A lysine stood among the oily side chains of one target helix, a positive charge on a ridge of valine, isoleucine and leucine. It belonged to an ABC transporter domain-containing protein from the PVC group.

This was the target: MIDTTGQPVVRVVDLVKRFDDRAVLDGVNLQVIQGETMVIMGGSGCGKSTLLRHMIGSIWPDEGYVELFGQNIAELNDDQFDAIRKRFGILFQSGALFNSMTVGENIALPLKEHTDLDDDTINVIVTIKLELVGLREAAHLMPAEISGGMKKRAGLARALAMDARVSFYDEPTGNLDPKTGRLIVDLLHSLRTEDRTVMIATHDDAIAAKADLILEMRDGRLIGA

And this was the starting 63-residue minibinder: MSRSERDEQEERILKEMIAILEALLQDDDYKNDPRRRRKIEKLLKTAKRQLKKVEERMAERKR

Predicted starting complex, target first:
Amino acid sequence: MIDTTGQPVVRVVDLVKRFDDRAVLDGVNLQVIQGETMVIMGGSGCGKSTLLRHMIGSIWPDEGYVELFGQNIAELNDDQFDAIRKRFGILFQSGALFNSMTVGENIALPLKEHTDLDDDTINVIVTIKLELVGLREAAHLMPAEISGGMKKRAGLARALAMDARVSFYDEPTGNLDPKTGRLIVDLLHSLRTEDRTVMIATHDDAIAAKADLILEMRDGRLIGA
Amino acid sequence: MSRSERDEQEERILKEMIAILEALLQDDDYKNDPRRRRKIEKLLKTAKRQLKKVEERMAERKR
């Protein structure tokens, strides 16, 4: 009865983006279906991060378009886009922490807003997610007190704690030692359910090995797509 | 979000945390450090207690 392929979450159509006349994205087409784990593979500078930024509406293309849940995001007003953002985990953001809260409070906030977990349990989650990203002793610090690299890792911890229906990860193991990276790979794999859509830009073969869809990117283009 | 949807989300979060904590207990860095091991065991006990409460609520709703 019900379609098992799910509905499109993201569609990218003939996408071109140039910086200083250099095409960083040069005619990209892809589709991600609800429930898929999609990995974009490629070397440094191939356009992976730029492509993800288009998918979440952080940057606008020179040609082509992006649809989220069937809607061209260039046609959405701020309120409509905010509604779609609530459906996506915002995982790509370094420095996206609330400056009025500590690192630990930033990670705890979504759990307090969306669950009835008690404070002791939320503290367990915050403690372990910070440990996973190598910020064990940073829970009490304010975002202004930590480096940009630490902010990126704190954002990853928050994203991993939120159990988002749709999530985007940009090089999630890139700032981590190999052992911690393996734990993150296992965690990302465990997020797969029929209701969870995960998009990851990475060069880490271990992440790609567990994906439903692997797309290779080179010089701003998907290869073999 | 409905109470049922919140319970299911909490169950997933807690099962994930328990899996992570159990994996850490098998890691040599934690296995061979009694202070760290005891901390992880305490966190695991807390997560398991909360999971039991969530599962009991879910079971009662289905009666």
């Amino acid at each position: 009865m019900i379609d098992t392929t799910g509905q499109p979450v993201v569609r990218v159509v003939d996408l071109v983006k140039r910086f200083d006349d250099r095409a960083v994205l040069d005619g990209v087409n892809l589709q991600v279906i609800q429930g898929e784990t999609m990995v974009i593979m490629g070397g440094s500078g191939c356009g992976k991060s730029t492509l993800l930024r288009h998918m979440i509406g952080s940057i606008w293309p020179d040609e082509g378009y992006v649809e989220l849940f069937g809607q061209n995001i260039a046609e959405l007003n701020d309120d409509q886009f905010d509604a779609i953002r609530k459906r996506f985990g915002i995982l790509f953001q370094s420095g996206a922490l609330f400056n009025s809260m500590t690192v630990g409070e930033n990670i705890a906030l979504p759990l307090k807003e969306h669950t009835d977990l008690d404070d002791d349990t939320i503290n367990v989650i915050v403690t372990i997610k910070l440990e996973l990203v190598g910020l064990r002793e940073a829970a009490h610090l304010m975002p202004a007190e930590i480096s940009g690299g630490m902010k990126k890792r704190a954002g990853l911890a928050r994203a991993l704690a939120m159990d988002a229906r749709v999530s985007f990860y940009d090089e999630p193991t890139g700032n981590l030692d190999p052992k911690t990276g393996r734990l993150i790979v296992d965690l990302l794999h465990s997020l797969r359910t029929e209701d969870r859509t995960v998009m990851i830009a990475t060069h880490d073969d271990a992440i790609a090995a567990k994906a439903d869809l692997i797309l290779e990117m080179r010089d701003g283009r998907l290869i073999g797509a | 979000m409905s109470r049922s949807e919140r319970d299911e989300q909490e169950e997933r979060i807690l099962k994930e945390m328990i899996a992570i904590l159990e994996a850490l207990l098998q890691d040599d860095d934690y296995k061979n450090d009694p202070r760290r091991r005891r901390k992880i065991e305490k966190l695991l006990k807390t997560a398991k207690r909360q999971l039991k409460k969530v599962e009991e609520r879910m079971a009662e709703r289905k009666r």

Every structure and verdict here came from computation, not from an assay. All edits were to the binder, and residues numbered above 100, like that lysine, Lys129, were the target's. Each mutant was built on the best design so far, the incumbent, and compared with it.

We began with threonine in place of Arg6, a first-helix residue that lay against His114 and Thr115, hydrogen-bonded to the latter's backbone and paired with Asp116. Binding-wise, the mutant was predicted to be impaired. Threonine only grazed that target loop, probably lacking both the reach and the charge.

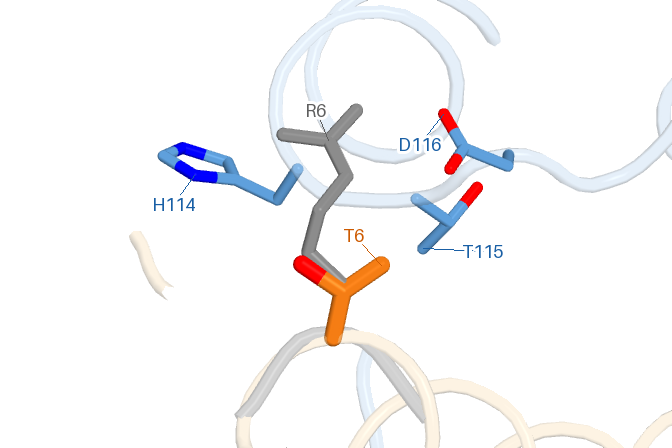
Threonine (orange) in place of Arg6 (gray), with the old binder overlaid on the new pose and target His114, Thr115 and Asp116 in blue. Only one of the repeated predictions is pictured each time, with dashes for its possible hydrogen bonds; a bond that most other predictions lack is treated as absent in the text.

Next came proline in place of Arg3, another partner of Asp116, and phenylalanine in place of Tyr30, which hydrogen-bonded to Glu131 from the second helix. The binder's modelled hold was weaker. Neither newcomer kept a steady contact, and either lost polar link could have been responsible.

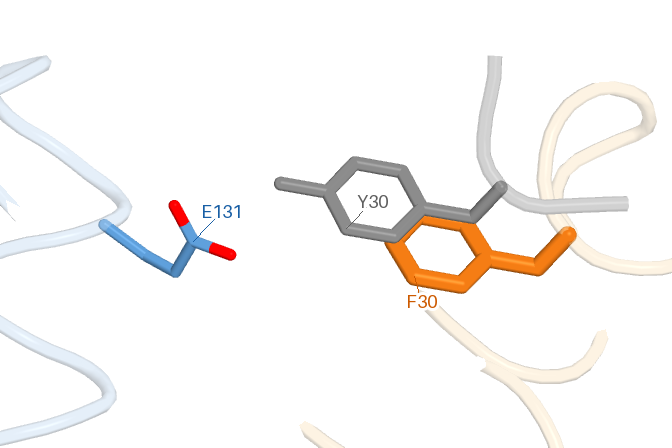
Phenylalanine in place of Tyr30, with target Glu131.

Asparagine in place of the loop-binding Arg6 came with phenylalanine in place of Leu14, which touched Leu117. The computed verdict was an impaired binder. Asn6 hydrogen-bonded to Asp116, Phe14 met Thr121, and Glu10 lost loop contacts. The missing salt bridge was a plausible cause, though the edits were not separated.

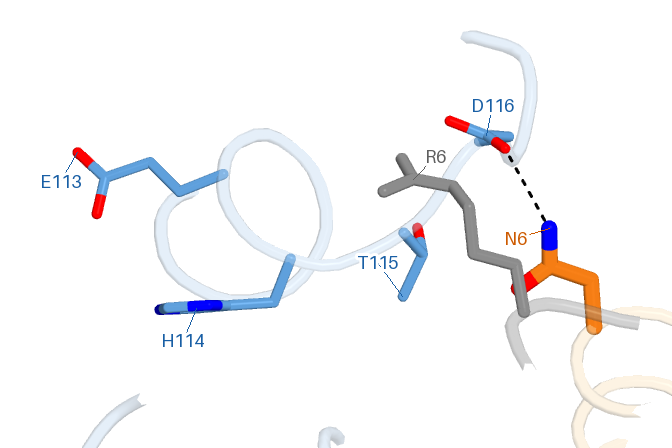
Asparagine in place of Arg6, with target Glu113 through Asp116.

Alanine in place of Arg6, at that same loop, was paired with histidine in place of Arg12, the salt-bridge partner of Asp163. Predicted affinity turned out lower. The binder could not be placed reliably, so blaming the two lost charges remained a guess.

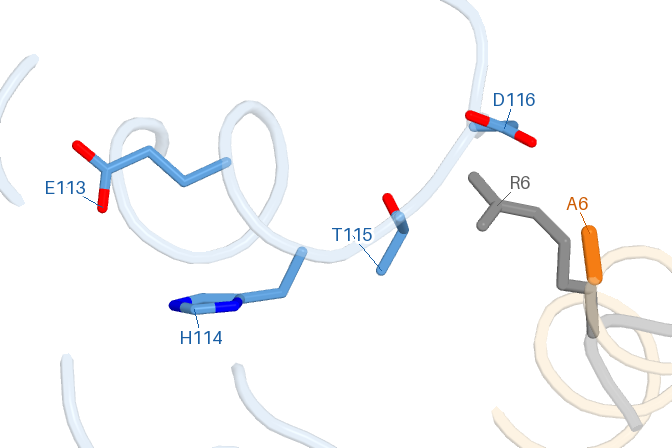
Alanine in place of Arg6, with target Glu113 through Asp116.

Then came alanine in place of Leu21, which rested on Ile128 from late in the first helix. Honestly, in the prediction this looked like an improvement, and it became the incumbent. Alanine hardly reached Ile128, but Arg12 now packed against Asp163, Ile20 against Lys129 and Ile40 against Glu131. Although other contacts went, less bulk may have let the helices settle better.

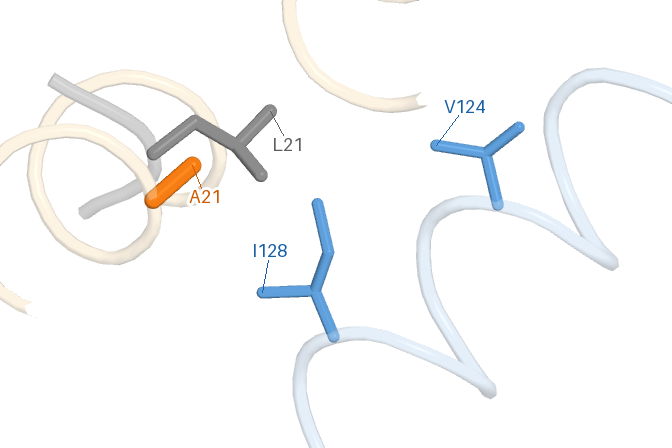
Alanine in place of Leu21, with target Val124 and Ile128.

The next mutant had tyrosine in place of both Glu10, which lay along Thr115 to Leu117, and Arg12, still paired with Asp163. Binding-wise, it was predicted to be severely impaired. No trustworthy arrangement emerged, leaving no contacts to explain the drop or single out either ring.

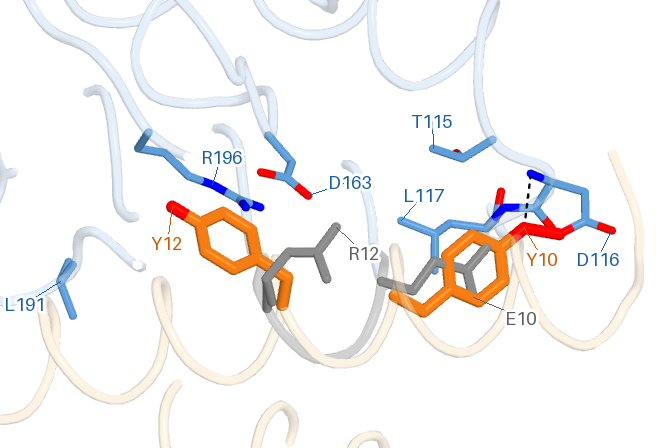
Tyrosines in place of Glu10 and Arg12, with target residues including Asp116, Leu117 and Asp163.

What about lysine in place of Arg6, which by now made only its salt bridge to Asp116? The modelled hold was essentially unchanged, and arginine stayed. Lysine kept the bridge, suggesting that a long, positive side chain was what counted here.

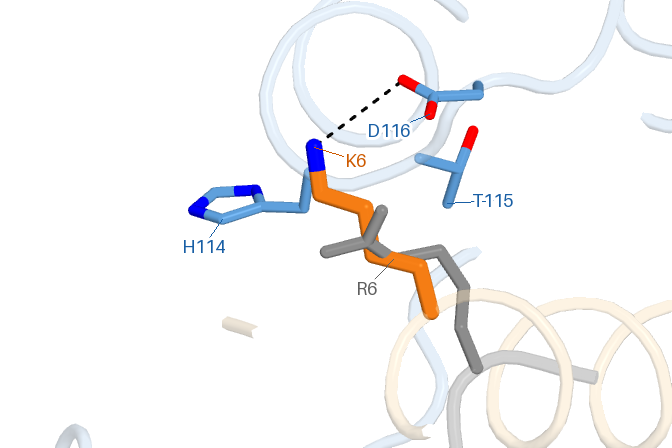
Lysine in place of Arg6, with target His114, Thr115 and Asp116.

Phenylalanine in place of Leu14, now just brushing Leu117 and Thr121, returned alongside alanine in place of Leu43, which covered Val124, Thr127 and Ile128 from the third helix. The computed verdict was an improved binder, and both edits were carried forward. Phe14 lay against Leu117 and Thr121, Ala43 retained Ile128, and Lys39 and Ile40 gained contacts on that target helix. Filling one gap while trimming elsewhere may have improved the fit, but neither edit was tested alone.

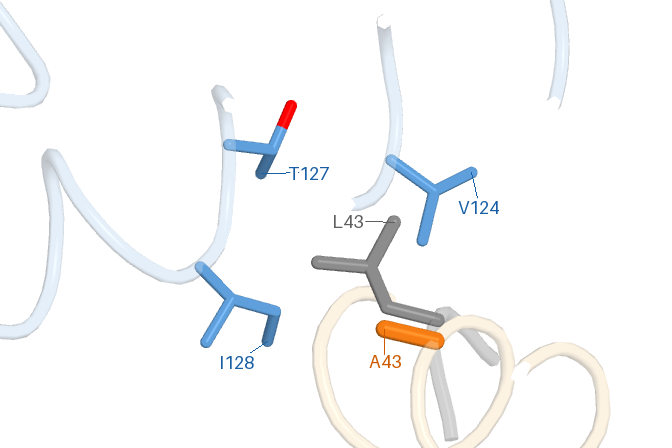
Alanine in place of Leu43, with target Val124, Thr127 and Ile128.

Serine in place of Glu16 changed the residue that paired with Lys129 and touched Leu187. Predicted affinity turned out about the same, so the incumbent stood. Serine hydrogen-bonded to the lysine and Gln9 gained a bond to the Met162 backbone, perhaps making up for the salt bridge.

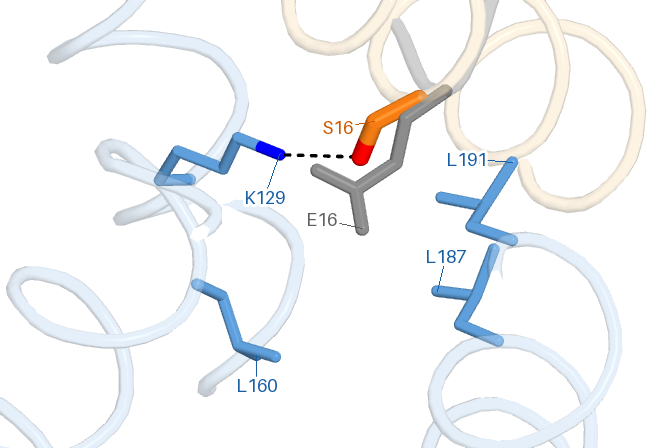
Serine in place of Glu16, with target Lys129, Leu160, Leu187 and Leu191.

Alanine in place of Met17, which sat on Val124 and Ile125, came with histidine in place of Ile20, nestled among Ile128, Lys129, Leu132 and Leu187. Honestly, the prediction looked like a wash, and neither was kept. Ala17 made only glancing contact, while His20 hydrogen-bonded to Lys129 and retained both leucines. Glu16 lost its salt bridge, but Ala21 reached Ile128, so gains and losses may have cancelled.

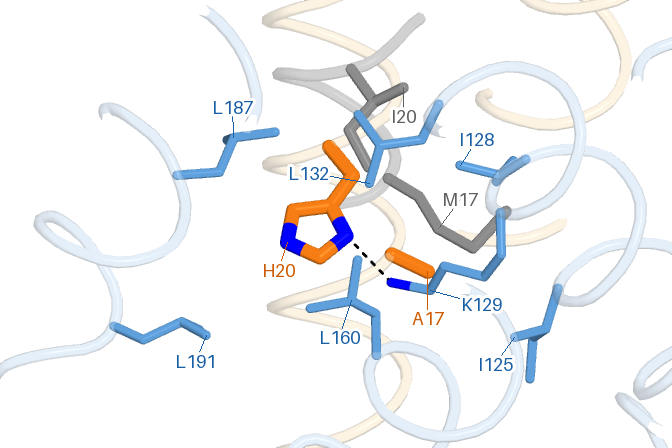
Histidine in place of Ile20 and alanine in place of Met17, with target residues including Ile125, Ile128 and Lys129.

Histidine in place of Ile20 was then tried alone, in the same largely oily spot. Binding-wise, this mutant was predicted to be impaired. His20 again bonded to Lys129 amid leucines, and Glu16 again lost its bridge. The polar ring apparently fitted less well than isoleucine unless position 17 shrank too, perhaps making room to adjust.

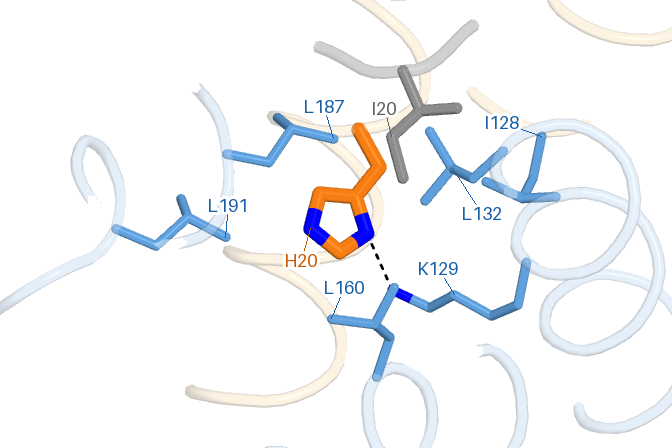
Histidine in place of Ile20, with target residues including Lys129, Leu132 and Leu187.

Methionine in place of Gln9, which touched Met162 and bonded to the Asp163 backbone, accompanied phenylalanine in place of Leu24, which skimmed Glu131 and Leu183. The modelled hold was about unchanged, and the incumbent remained. Met9 kept Met162, while Phe24 reached Ile128, Glu131 and Leu132. Added packing may have offset the lost hydrogen bond.

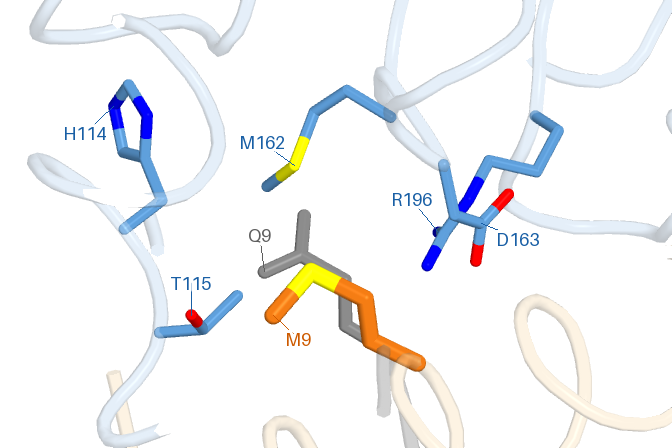
Methionine in place of Gln9, with target residues including Met162 and Asp163.

Serine in place of Glu16, the partner of Lys129, reappeared with phenylalanine in place of Ala19, which had no lasting target contact. The computed verdict was an improved binder, and both edits entered the incumbent. Ser16 bonded to Lys129, and Phe19 spread over Leu183, Asp186 and Leu187. Since serine alone had been neutral, the ring probably supplied the gain by covering more of this target helix.

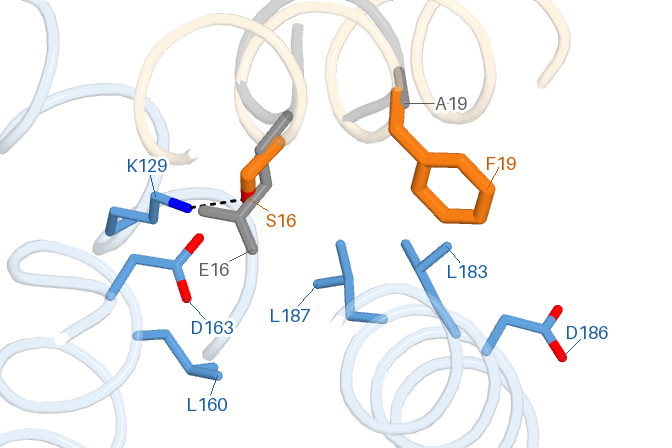
Serine in place of Glu16 and phenylalanine in place of Ala19, with target residues including Lys129, Leu183 and Leu187.

Tyrosine in place of Leu24, still skimming Glu131 and Leu183, came with valine in place of Gln50, which hydrogen-bonded to Thr121 from the third helix. Predicted affinity turned out far lower. Tyr24 bonded to the backbone of Glu131 and Leu132, but Ile20, Ala23 and Ile40 lost contacts, and Val50 scarcely met Thr121. The tyrosine may have displaced its neighbours, the valine may have been too short, or both.

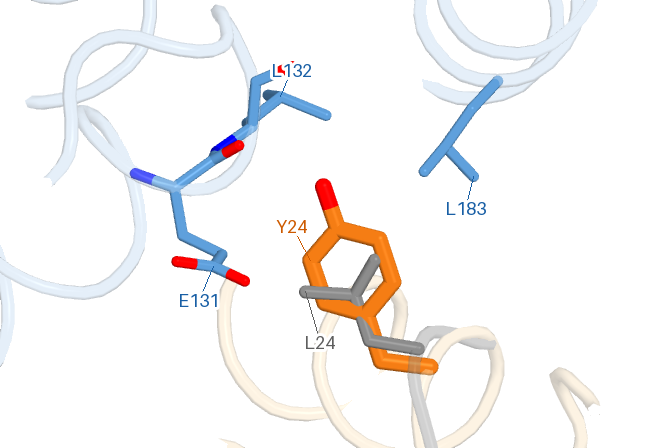
Tyrosine in place of Leu24, with target Glu131, Leu132 and Leu183.

Glycine in place of Glu5, which grazed Arg165, was joined by valine in place of Leu24, near Glu131 and Leu183. Honestly, the prediction looked like a step backward. Neither new residue held on to the target. Such faint contacts explained little, though both glycine and valine tend to make helices less stable.

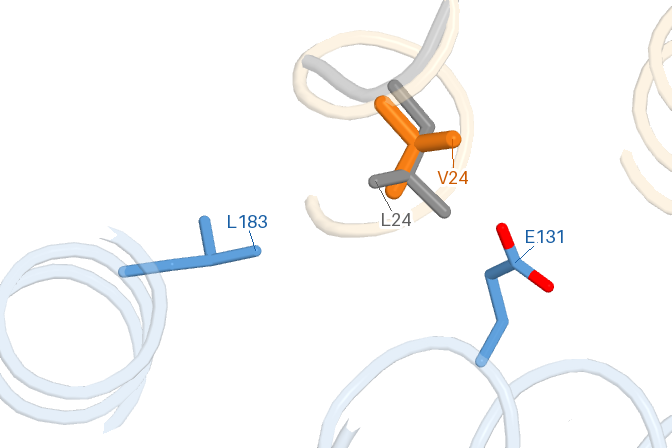
Valine in place of Leu24, with target Glu131 and Leu183.

Another mutant combined glutamine in place of Arg3, paired with Asp116, and alanine in place of Ile13, seated on Ile125. Binding-wise, it was predicted to be impaired. Gln3 only brushed Asp116, Ala13 had no stable partner, and Arg12 lost a salt bridge to Asp195. Lost oily packing or lost charge pairing could each have contributed.

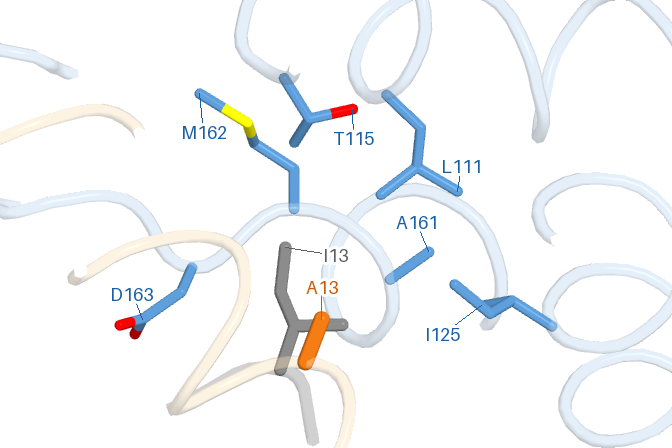
Alanine in place of Ile13, with target residues including Ile125, Met162 and Asp163.

Then came alanine in place of Glu10, which leaned on Leu117. The modelled hold was much the same, and glutamate stayed. Alanine made no steady contact, and the links from Arg3 to Asp116 and from Gln50 to Thr121 also disappeared, suggesting that none was essential in this setting.

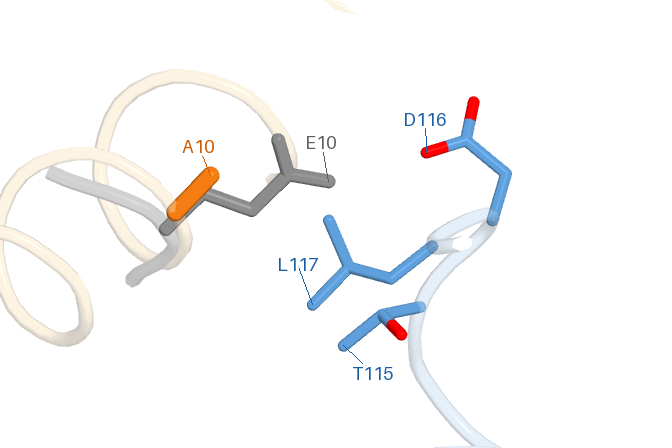
Alanine in place of Glu10, with target Thr115, Asp116 and Leu117.

The best design therefore carried phenylalanine in place of Leu14 and Ala19, serine in place of Glu16, and alanine in place of Leu21 and Leu43. Its interface was confidently modelled, and its predicted binding was far better than at the start.

This was its sequence: MSRSERDEQEERIFKSMIFIAEALLQDDDYKNDPRRRRKIEKALKTAKRQLKKVEERMAERKR

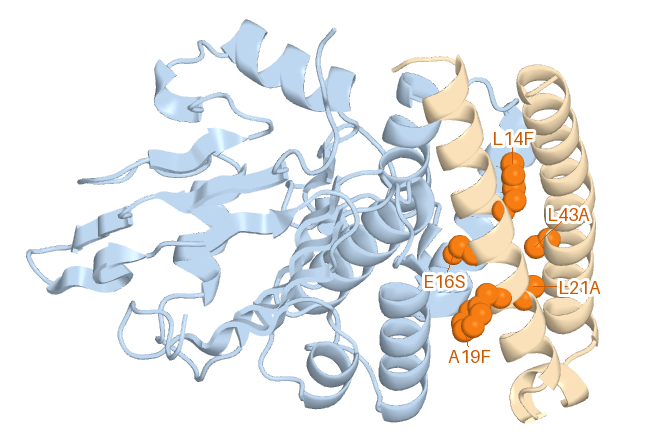
The final complex, with the target pale blue, the binder pale orange and side chains that differ from the start as orange spheres.

So what did this target want? The predictions favored an oily first-helix face, with Ile13, Met17 and Ile20 along the ridge from Val124 to Leu132, flanked by aromatic rings at 14, against Leu117 and Thr121, and at 19, against Leu183 and Leu187. Facing Ile128, they favored alanine at 21 and, in company with Phe14, at 43. Around that core they favored a long positive side chain at 6 for Asp116 and accepted serine or glutamate at 16 for Lys129, while Arg12 stayed beside Asp163 and Asp195, and Tyr30 beside Glu131.

They argued against a short, neutral residue at 6, and against histidine at 20 while Met17 remained. Less certainly, because those edits came in pairs, they also disfavored stripping Ile13, introducing poor helix formers, and placing tyrosines at 10 and 12, or tyrosine at 24 with valine at 50.